# Fitting a minibinder to a DUF4384 domain

How does a small helical protein grip a surface where nonpolar side chains lie among exposed backbone and charges of both signs? It must cover the greasy patches while compensating the polar groups for the water they lose. That is the problem posed by our target, a DUF4384 domain-containing protein from a Pyrinomonadaceae bacterium. Every structure and binding change here is computed by a model, not measured.

The target: MKKQALRIFTTVAFFAVLAAAPAYAQSGSRIVGRATIPFDFVIKNEKAASGQYTVERINSSSGTTVLLLRSADGRGIEMFMPMTVQAGESVDRGKLVFHRYGDQYFLYQIWQSGDQLGHELPKSRRERVLRQEVARAMSQHQKVTIALNR

The starting binder: PPKLVFESPEALRLYLEGMRSNARGALARLRREPTLENLARLRRALAVQREFLRTFRGPGRDGMARFFRRYLAKYRVIRERLGADPAEDAPIND

The two are predicted to dock like this:
């Protein structure tokens, strides 16, 4: 029986201060979409719980794309600067794309309805480890899509 | 009202598998380490399933409903053993 070398450590939930949510709204953010994510997942290097989320775009004077993933219950908020990727054609429905490794899910891409450009996140440290293990076992991860509704 | 709309039968299948996998993992973790935090993790998994069952009509719903009832029962046994406040179960009761 193959033994897992990685230890499961205590999950820590991070909260943004409630005052930060109004500040983001007043700084010109707009909602890109909403999703119900039916599993716990990782965004960048942070764990996030299953539940309802909004994706918001924050205006930047530099023209840099800044996205905000906010839980509807106010328990979590993550800000990130994704890379731009191309679909080649407009995406009919918005979606979040996750990489799945067994029971672990990693946010990979965000696509807004009507856009030809998407947003891709770099792999977290945890995902890079899992990808190496999957490659050694000659296995594959799955891609899982979740609807992102305006 | 928001509706769960799936692009394909495959998208629905993976959504259903995600809900089941999440609940299985949460229960396994809770059994290994029976803490209020891990109890809450299972409760959140069940809340997503409850919302799905409230709003979705289509293939796989009945199987998910049976899964939900089974896991809700397991949750309640552990919640009682841990002495957690049943008021926190509002998202999964009705």
């Amino acid at each position: 029986m193959k033994k897992q070398a990685l230890r499961i450590f205590t999950t820590v939930a991070f909260f943004a201060v409630l005052a930060a949510a109004p500040a983001y709204a007043q700084s010109g953010s707009r909602i890109v979409g909403r999703a119900t994510i039916p599993f716990d997942f990782v965004i960048k290097n942070e764990k996030a719980a299953s539940g309802q989320y909004t994706v918001e775009r924050i205006n930047s004077s530099s023209g840099t794309t800044v996205l905000l993933l906010r839980s509807a219950d106010g328990r979590g908020i993550e800000m990130f600067m994704p890379m731009t990727v191309q679909a080649g054609e407009s995406v009919d429905r918005g979606k979040l794309v996750f990489h799945r490794y067994g029971d672990q899910y990693f946010l990979y891409q965000i696509w807004q309805s009507g856009d030809q450009l998407g947003h891709e996140l770099p792999k977290s440290r945890r995902e890079r480890v899992l990808r190496q293990e999957v490659a050694r076992a000659m296995s594959q991860h799955q891609k899982v899509t979740i609807a992102l509704n305006r | 009202p928001p509706k769960l709309v799936f692009e394909s039968p495959e998208a629905l299948r993976l959504y259903l598998e995600g809900m089941r996998s999440n609940a299985r993992g949460a229960l396994a973790r809770l059994r290994r380490e029976p803490t209020l935090e891990n109890l809450a993790r299972l409760r959140r998994a069940l809340a997503v399933q409850r919302e799905f069952l409230r709003t979705f009509r289509g293939p796989g719903r009945d199987g998910m409903a049976r899964f939900f009832r089974r896991y809700l029962a397991k949750y309640r046994v552990i919640r009682e053993r841990l002495g957690a406040d049943p008021a926190e179960d509002a998202p999964i009761n009705d």

On the binder's first helix, Leu14 rests against target Val144, Tyr15 against Pro38 and Ile146, and Met19 against Pro38. Binder Asn22 hydrogen-bonds to the target backbone, and Glu17 pairs with target Arg100. The second helix brings Arg41 to target Asp40, and Val48 to target Pro38 and Ser50.

We compare each binder variant with its parent, the best design so far.

## Ala11 to Gly, Arg44 to Gln, Val48 to Ile

Computed binding goes down with these mutations. Gln44 removes a like charge near target Arg75, but Ile48 adds bulk where valine meets target Pro38 and Ser50, and glycine may loosen the first helix. The variant has no reliable placement, so the cause is uncertain.

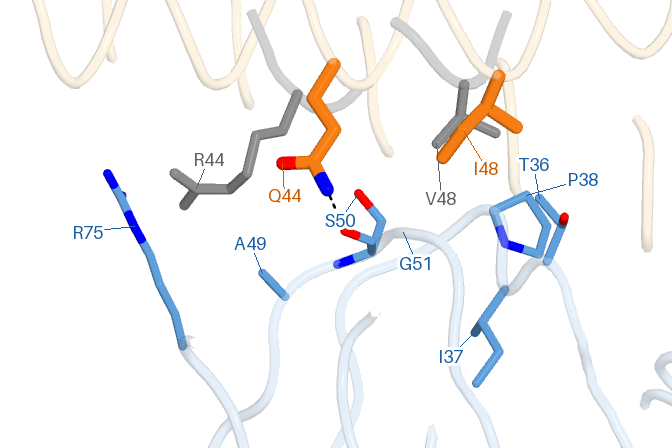
Val48 to Ile and Arg44 to Gln, with old side chains gray, new ones orange, and target residues, including Pro38, Ser50 and Arg75, blue. The close-ups each come from a single predicted structure, whose polar contacts are dashed; the description keeps to bonds found in a majority of the models.

## Glu37 to Trp, Arg44 to Val

This pair is strongly disfavored by the calculation. Binder Glu37 has no steady contact to lose, and the new contacts are unresolved. Valine suits helices poorly, which may outweigh any relief of repulsion from target Arg75.

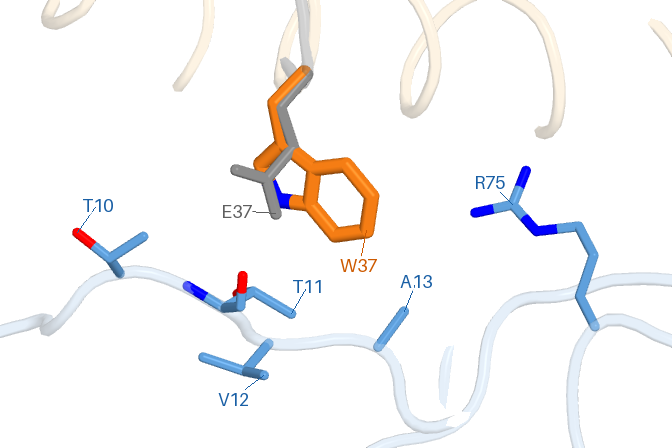
Glu37 to Trp, overlaid on the parent's pose, with target Thr11, Val12 and Arg75.

## Lys3 to Asn, Leu14 to Ile

Here computed binding goes down sharply. Binder Lys3 only grazes target Asn149, whereas Leu14 sits against target Val144. Isoleucine branches nearer the backbone and might fit badly, but without a dependable structure we cannot blame either mutation.

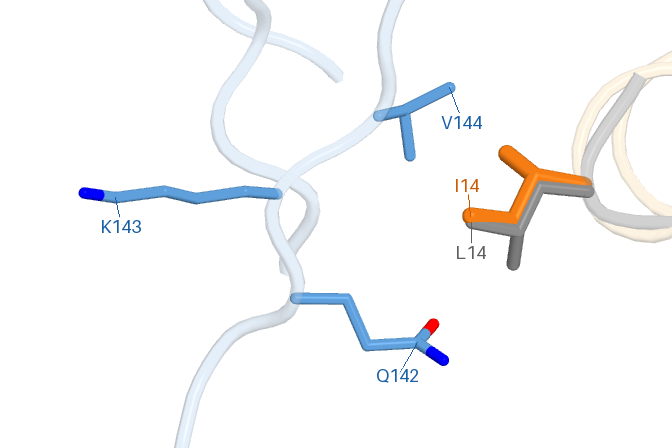
Leu14 to Ile, overlaid on the parent's pose, with target Gln142, Lys143 and Val144.

## Ala11 to His, Gly18 to Val, Asn22 to Tyr

The modelled interface deteriorates badly, leaving no clear binding mode. In the parent, Asn22 hydrogen-bonds to the backbone of target Pro38 and Asp40, while Gly18 skims target Pro38, Phe39 and Tyr105. Tyrosine cannot reproduce that amide's geometry, and valine plausibly crowds the approach.

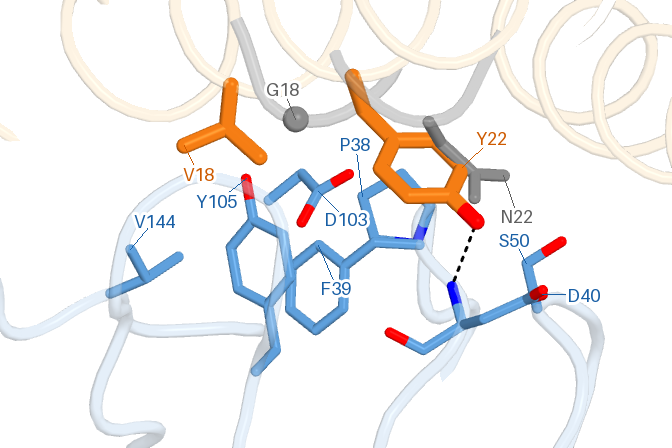
Asn22 to Tyr and Gly18 to Val, with target Pro38, Phe39, Asp40 and Tyr105.

## Gly18 to Tyr, Asn22 to Ser

By the model, this variant is far less likely to bind, and its position is uncertain. Serine may be too short to make asparagine's hydrogen bonds to the target backbone, while tyrosine probably needs more room than glycine leaves.

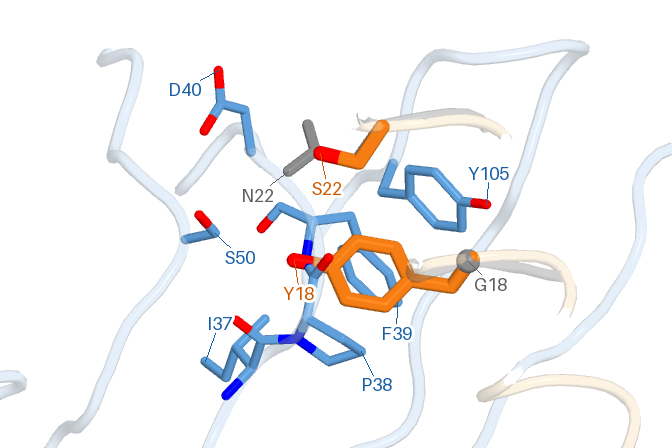
Gly18 to Tyr and Asn22 to Ser, overlaid on the parent's pose, with target Pro38, Phe39 and Asp40.

## Tyr15 to Ser, Gly18 to Met

Together these are predicted to diminish binding greatly. Serine gives up the ring that covers target Pro38 and Ile146, and methionine again enlarges binder position 18. Either could explain why no trustworthy complex emerges.

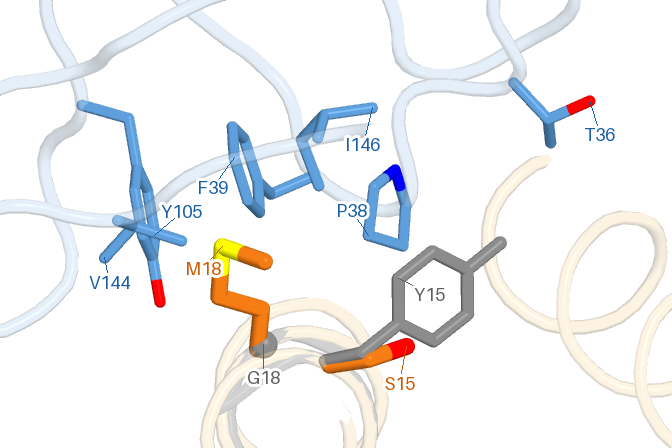
Gly18 to Met and Tyr15 to Ser, overlaid on the parent's pose, with target Pro38, Tyr105 and Ile146.

## Glu7 to Lys, Tyr15 to Met

Computed binding goes down steeply, and the model cannot place the binder with confidence. Flexible methionine may replace a flat ring poorly against target Pro38. Lysine also puts a positive charge where Glu7 brushes target Lys95.

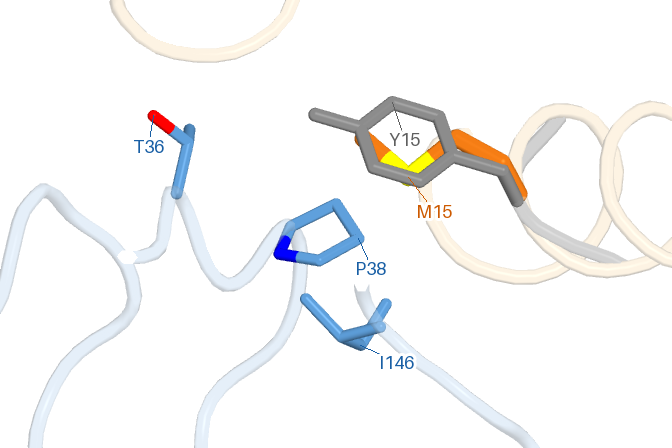
Tyr15 to Met, overlaid on the parent's pose, with target Thr36, Pro38 and Ile146.

## Ala11 to Glu, Glu17 to Arg

The calculation disfavors this variant. Binder Ala11 has no regular partner, but Glu17 forms a salt bridge with target Arg100. Reversing that charge probably turns attraction into repulsion, although the new arrangement is unresolved.

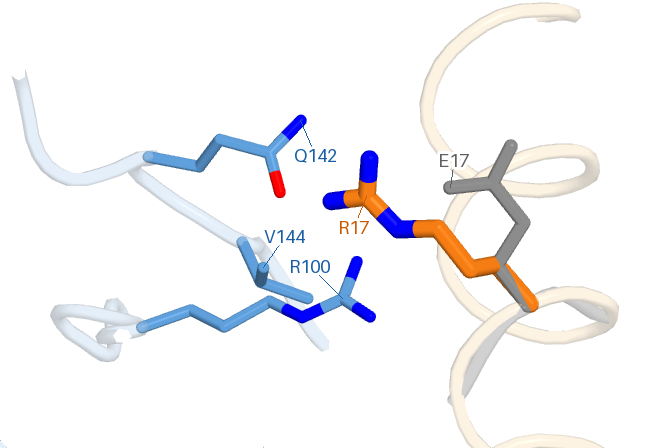
Glu17 to Arg, overlaid on the parent's pose, with target Arg100, Gln142 and Val144.

## Val5 to Leu, Glu7 to Arg, Arg44 to Asn

With these mutations the modelled interface deteriorates severely, and no orientation is convincing. Leucine may disturb Val5's fit against target Arg93, arginine may repel target Lys95, and asparagine may weaken the second helix. Our parent is still the starting design.

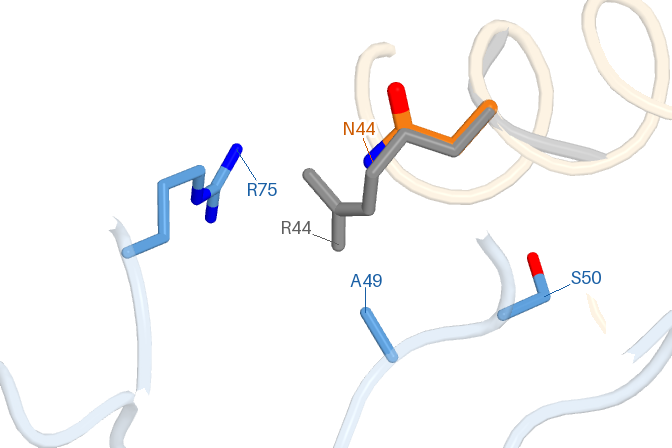
Arg44 to Asn, overlaid on the parent's pose, with target Ala49, Ser50 and Arg75.

## Glu51 to Leu, Asn93 to Asp

Computed binding goes up, and this variant becomes the parent. Where Glu51 has no steady contact, Leu51 lies against target Gln52, plausibly extending the buried surface. Binder position 93 stays unengaged, while Glu7 gains a hydrogen bond to target Thr145. Leucine is the tempting explanation, but neither mutation is tested alone.

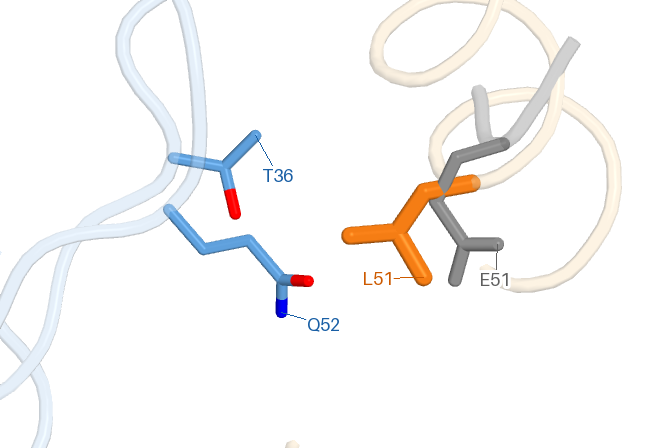
Glu51 to Leu, with target Thr36 and Gln52.

## Glu7 to Asp, Glu17 to Gln

This pair is predicted to diminish binding. Asp7 trades the hydrogen bond to target Thr145 for a salt bridge with target Arg93. Gln17 rests on and hydrogen-bonds to target Arg100, which Glu17 only grazes in this parent. However, binder Asn22 loses its bond to the backbone of target Asp40. That loss, or the missing negative charge, may outweigh the gains.

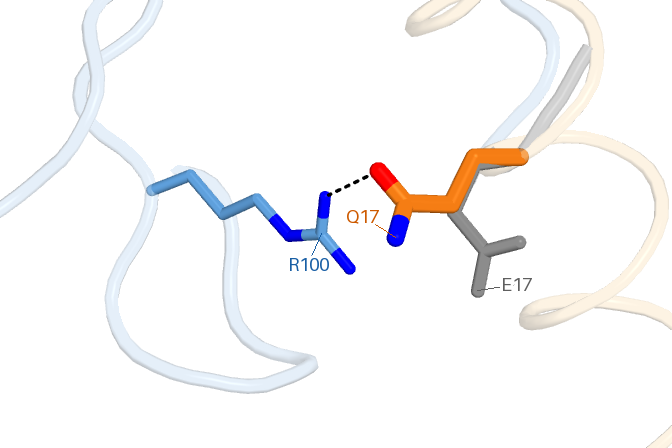
Glu17 to Gln, with target Arg100.

## Leu4 to Gln, Glu7 to Asp, Leu14 to Asp

The modelled interface improves, and all three mutations carry forward. Asp7 again exchanges target Thr145 for Arg93. Asp14 replaces leucine's packing against target Val144 with a hydrogen bond to target Gln142, and binder position 4 has no lasting contact either way. Because Asp7 also appears in the previous variant, its salt bridge alone does not guarantee a gain.

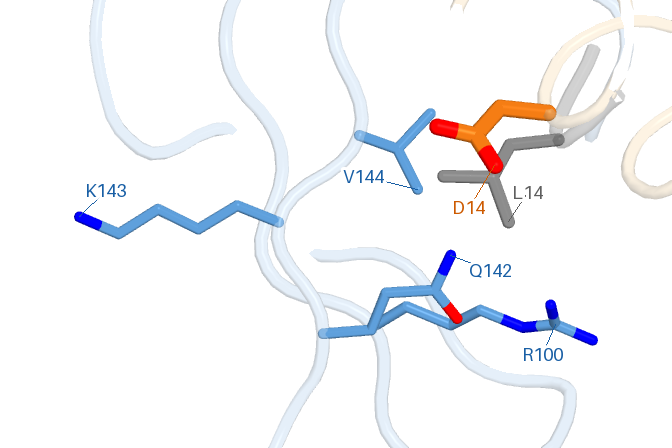
Leu14 to Asp, with target Arg100, Gln142, Lys143 and Val144.

## Arg29 to Asp, Thr55 to Ser, Glu88 to Leu

Computed binding is essentially unchanged, so the parent stays. Consistent with that, none of these binder positions steadily touches the target, before or after mutation.

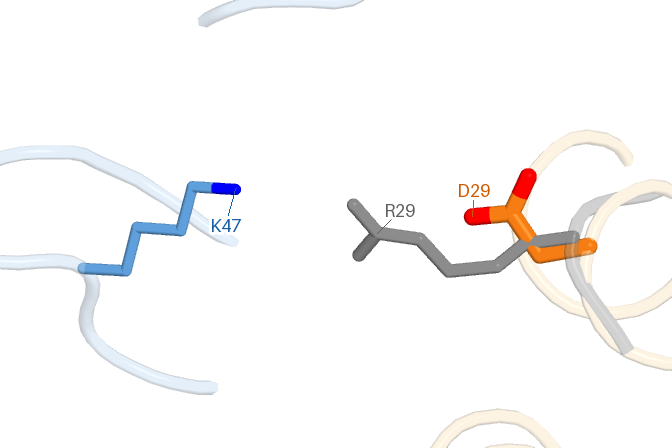
Arg29 to Asp, with target Lys47.

## Tyr15 to Phe, Asn22 to Phe, Leu51 to Met

The calculation heavily disfavors this combination and yields no reliable complex. In the parent, Tyr15 hydrogen-bonds to the backbone of target Thr36, and Asn22 to target Ser50 and the Asp40 backbone. Phenylalanine's side chain can make none of these bonds, a likely cost. Methionine may also alter the packing against target Gln52.

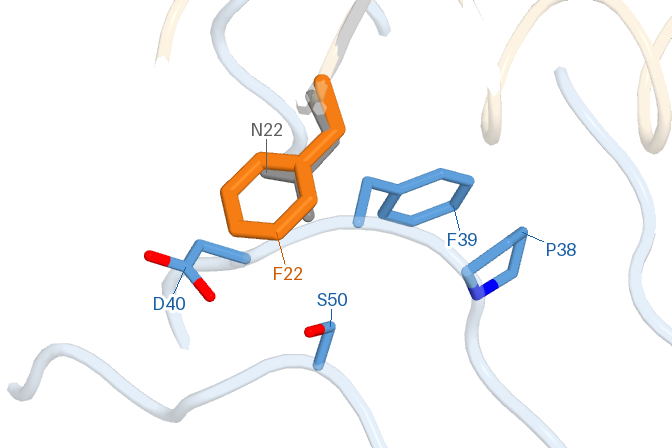
Asn22 to Phe, with target Pro38, Phe39, Asp40 and Ser50.

## Arg29 to Asp, Thr55 to Ser, Val77 to Ala

These mutations are predicted to boost binding, and they are kept. Neither the old nor the new residues engage the target steadily, so contacts do not explain the gain. Asp29 and Ser55 make little difference alongside Leu88, which suggests that Ala77 in the third helix, or retaining Glu88, helps indirectly.

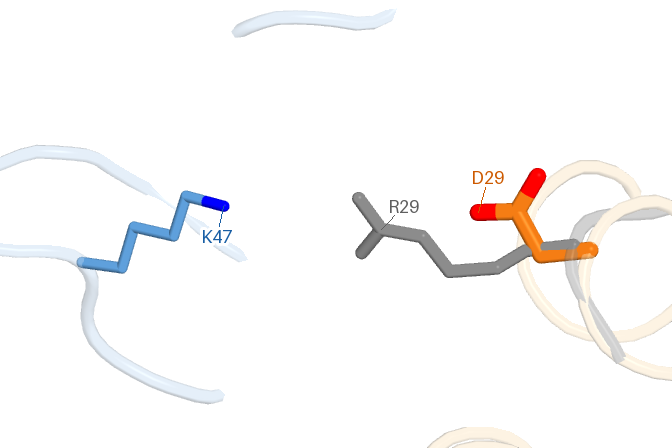
Arg29 to Asp, with target Lys47.

## What this target wants

That last variant is the best overall and, by the model, far more likely to bind than the start. It carries Gln4, Asp7, Asp14, Asp29, Leu51, Ser55, Ala77 and Asp93.

The final binder: PPKQVFDSPEALRDYLEGMRSNARGALADLRREPTLENLARLRRALAVQRLFLRSFRGPGRDGMARFFRRYLAKYRAIRERLGADPAEDAPIDD

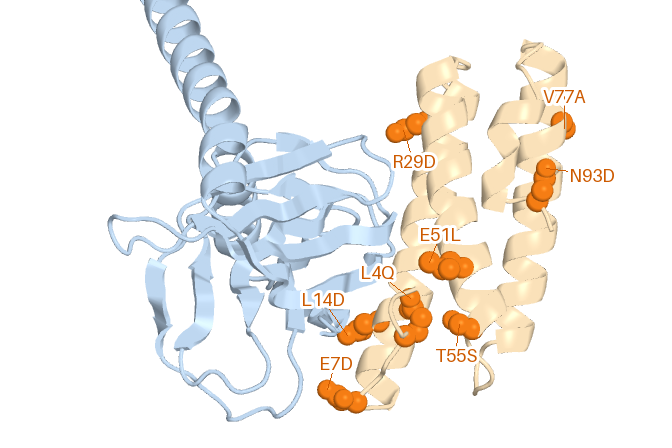
The final complex, with the target pale blue, the binder pale orange, and side chains that differ from the start as orange spheres.

The predictions favor a close fit around target Pro38 and Phe39. On the binder, that means a hydroxyl-bearing ring at Tyr15, minimal bulk at Gly18, nonpolar packing from Met19 and Val48, and a small amide at Asn22 to reach the backbone.

Around this core, they favor complementary charges: binder Asp7, Glu17 and Arg41 meet target Arg93, Arg100 and Asp40, respectively. Binder Val5 and Leu51 add packing against target Arg93 and Gln52. Binder position 14 accepts aspartate, which lies against target Val144 in the final model.

Because the mutations come in groups, the cautions are inferences. The predictions argue against enlarging binder Gly18, replacing Tyr15 or Asn22, or putting positive charge at positions 7 and 17. They also favor leaving binder Arg44 in place: despite the like charge nearby, it ends up nestled against target Ala49 and Arg75.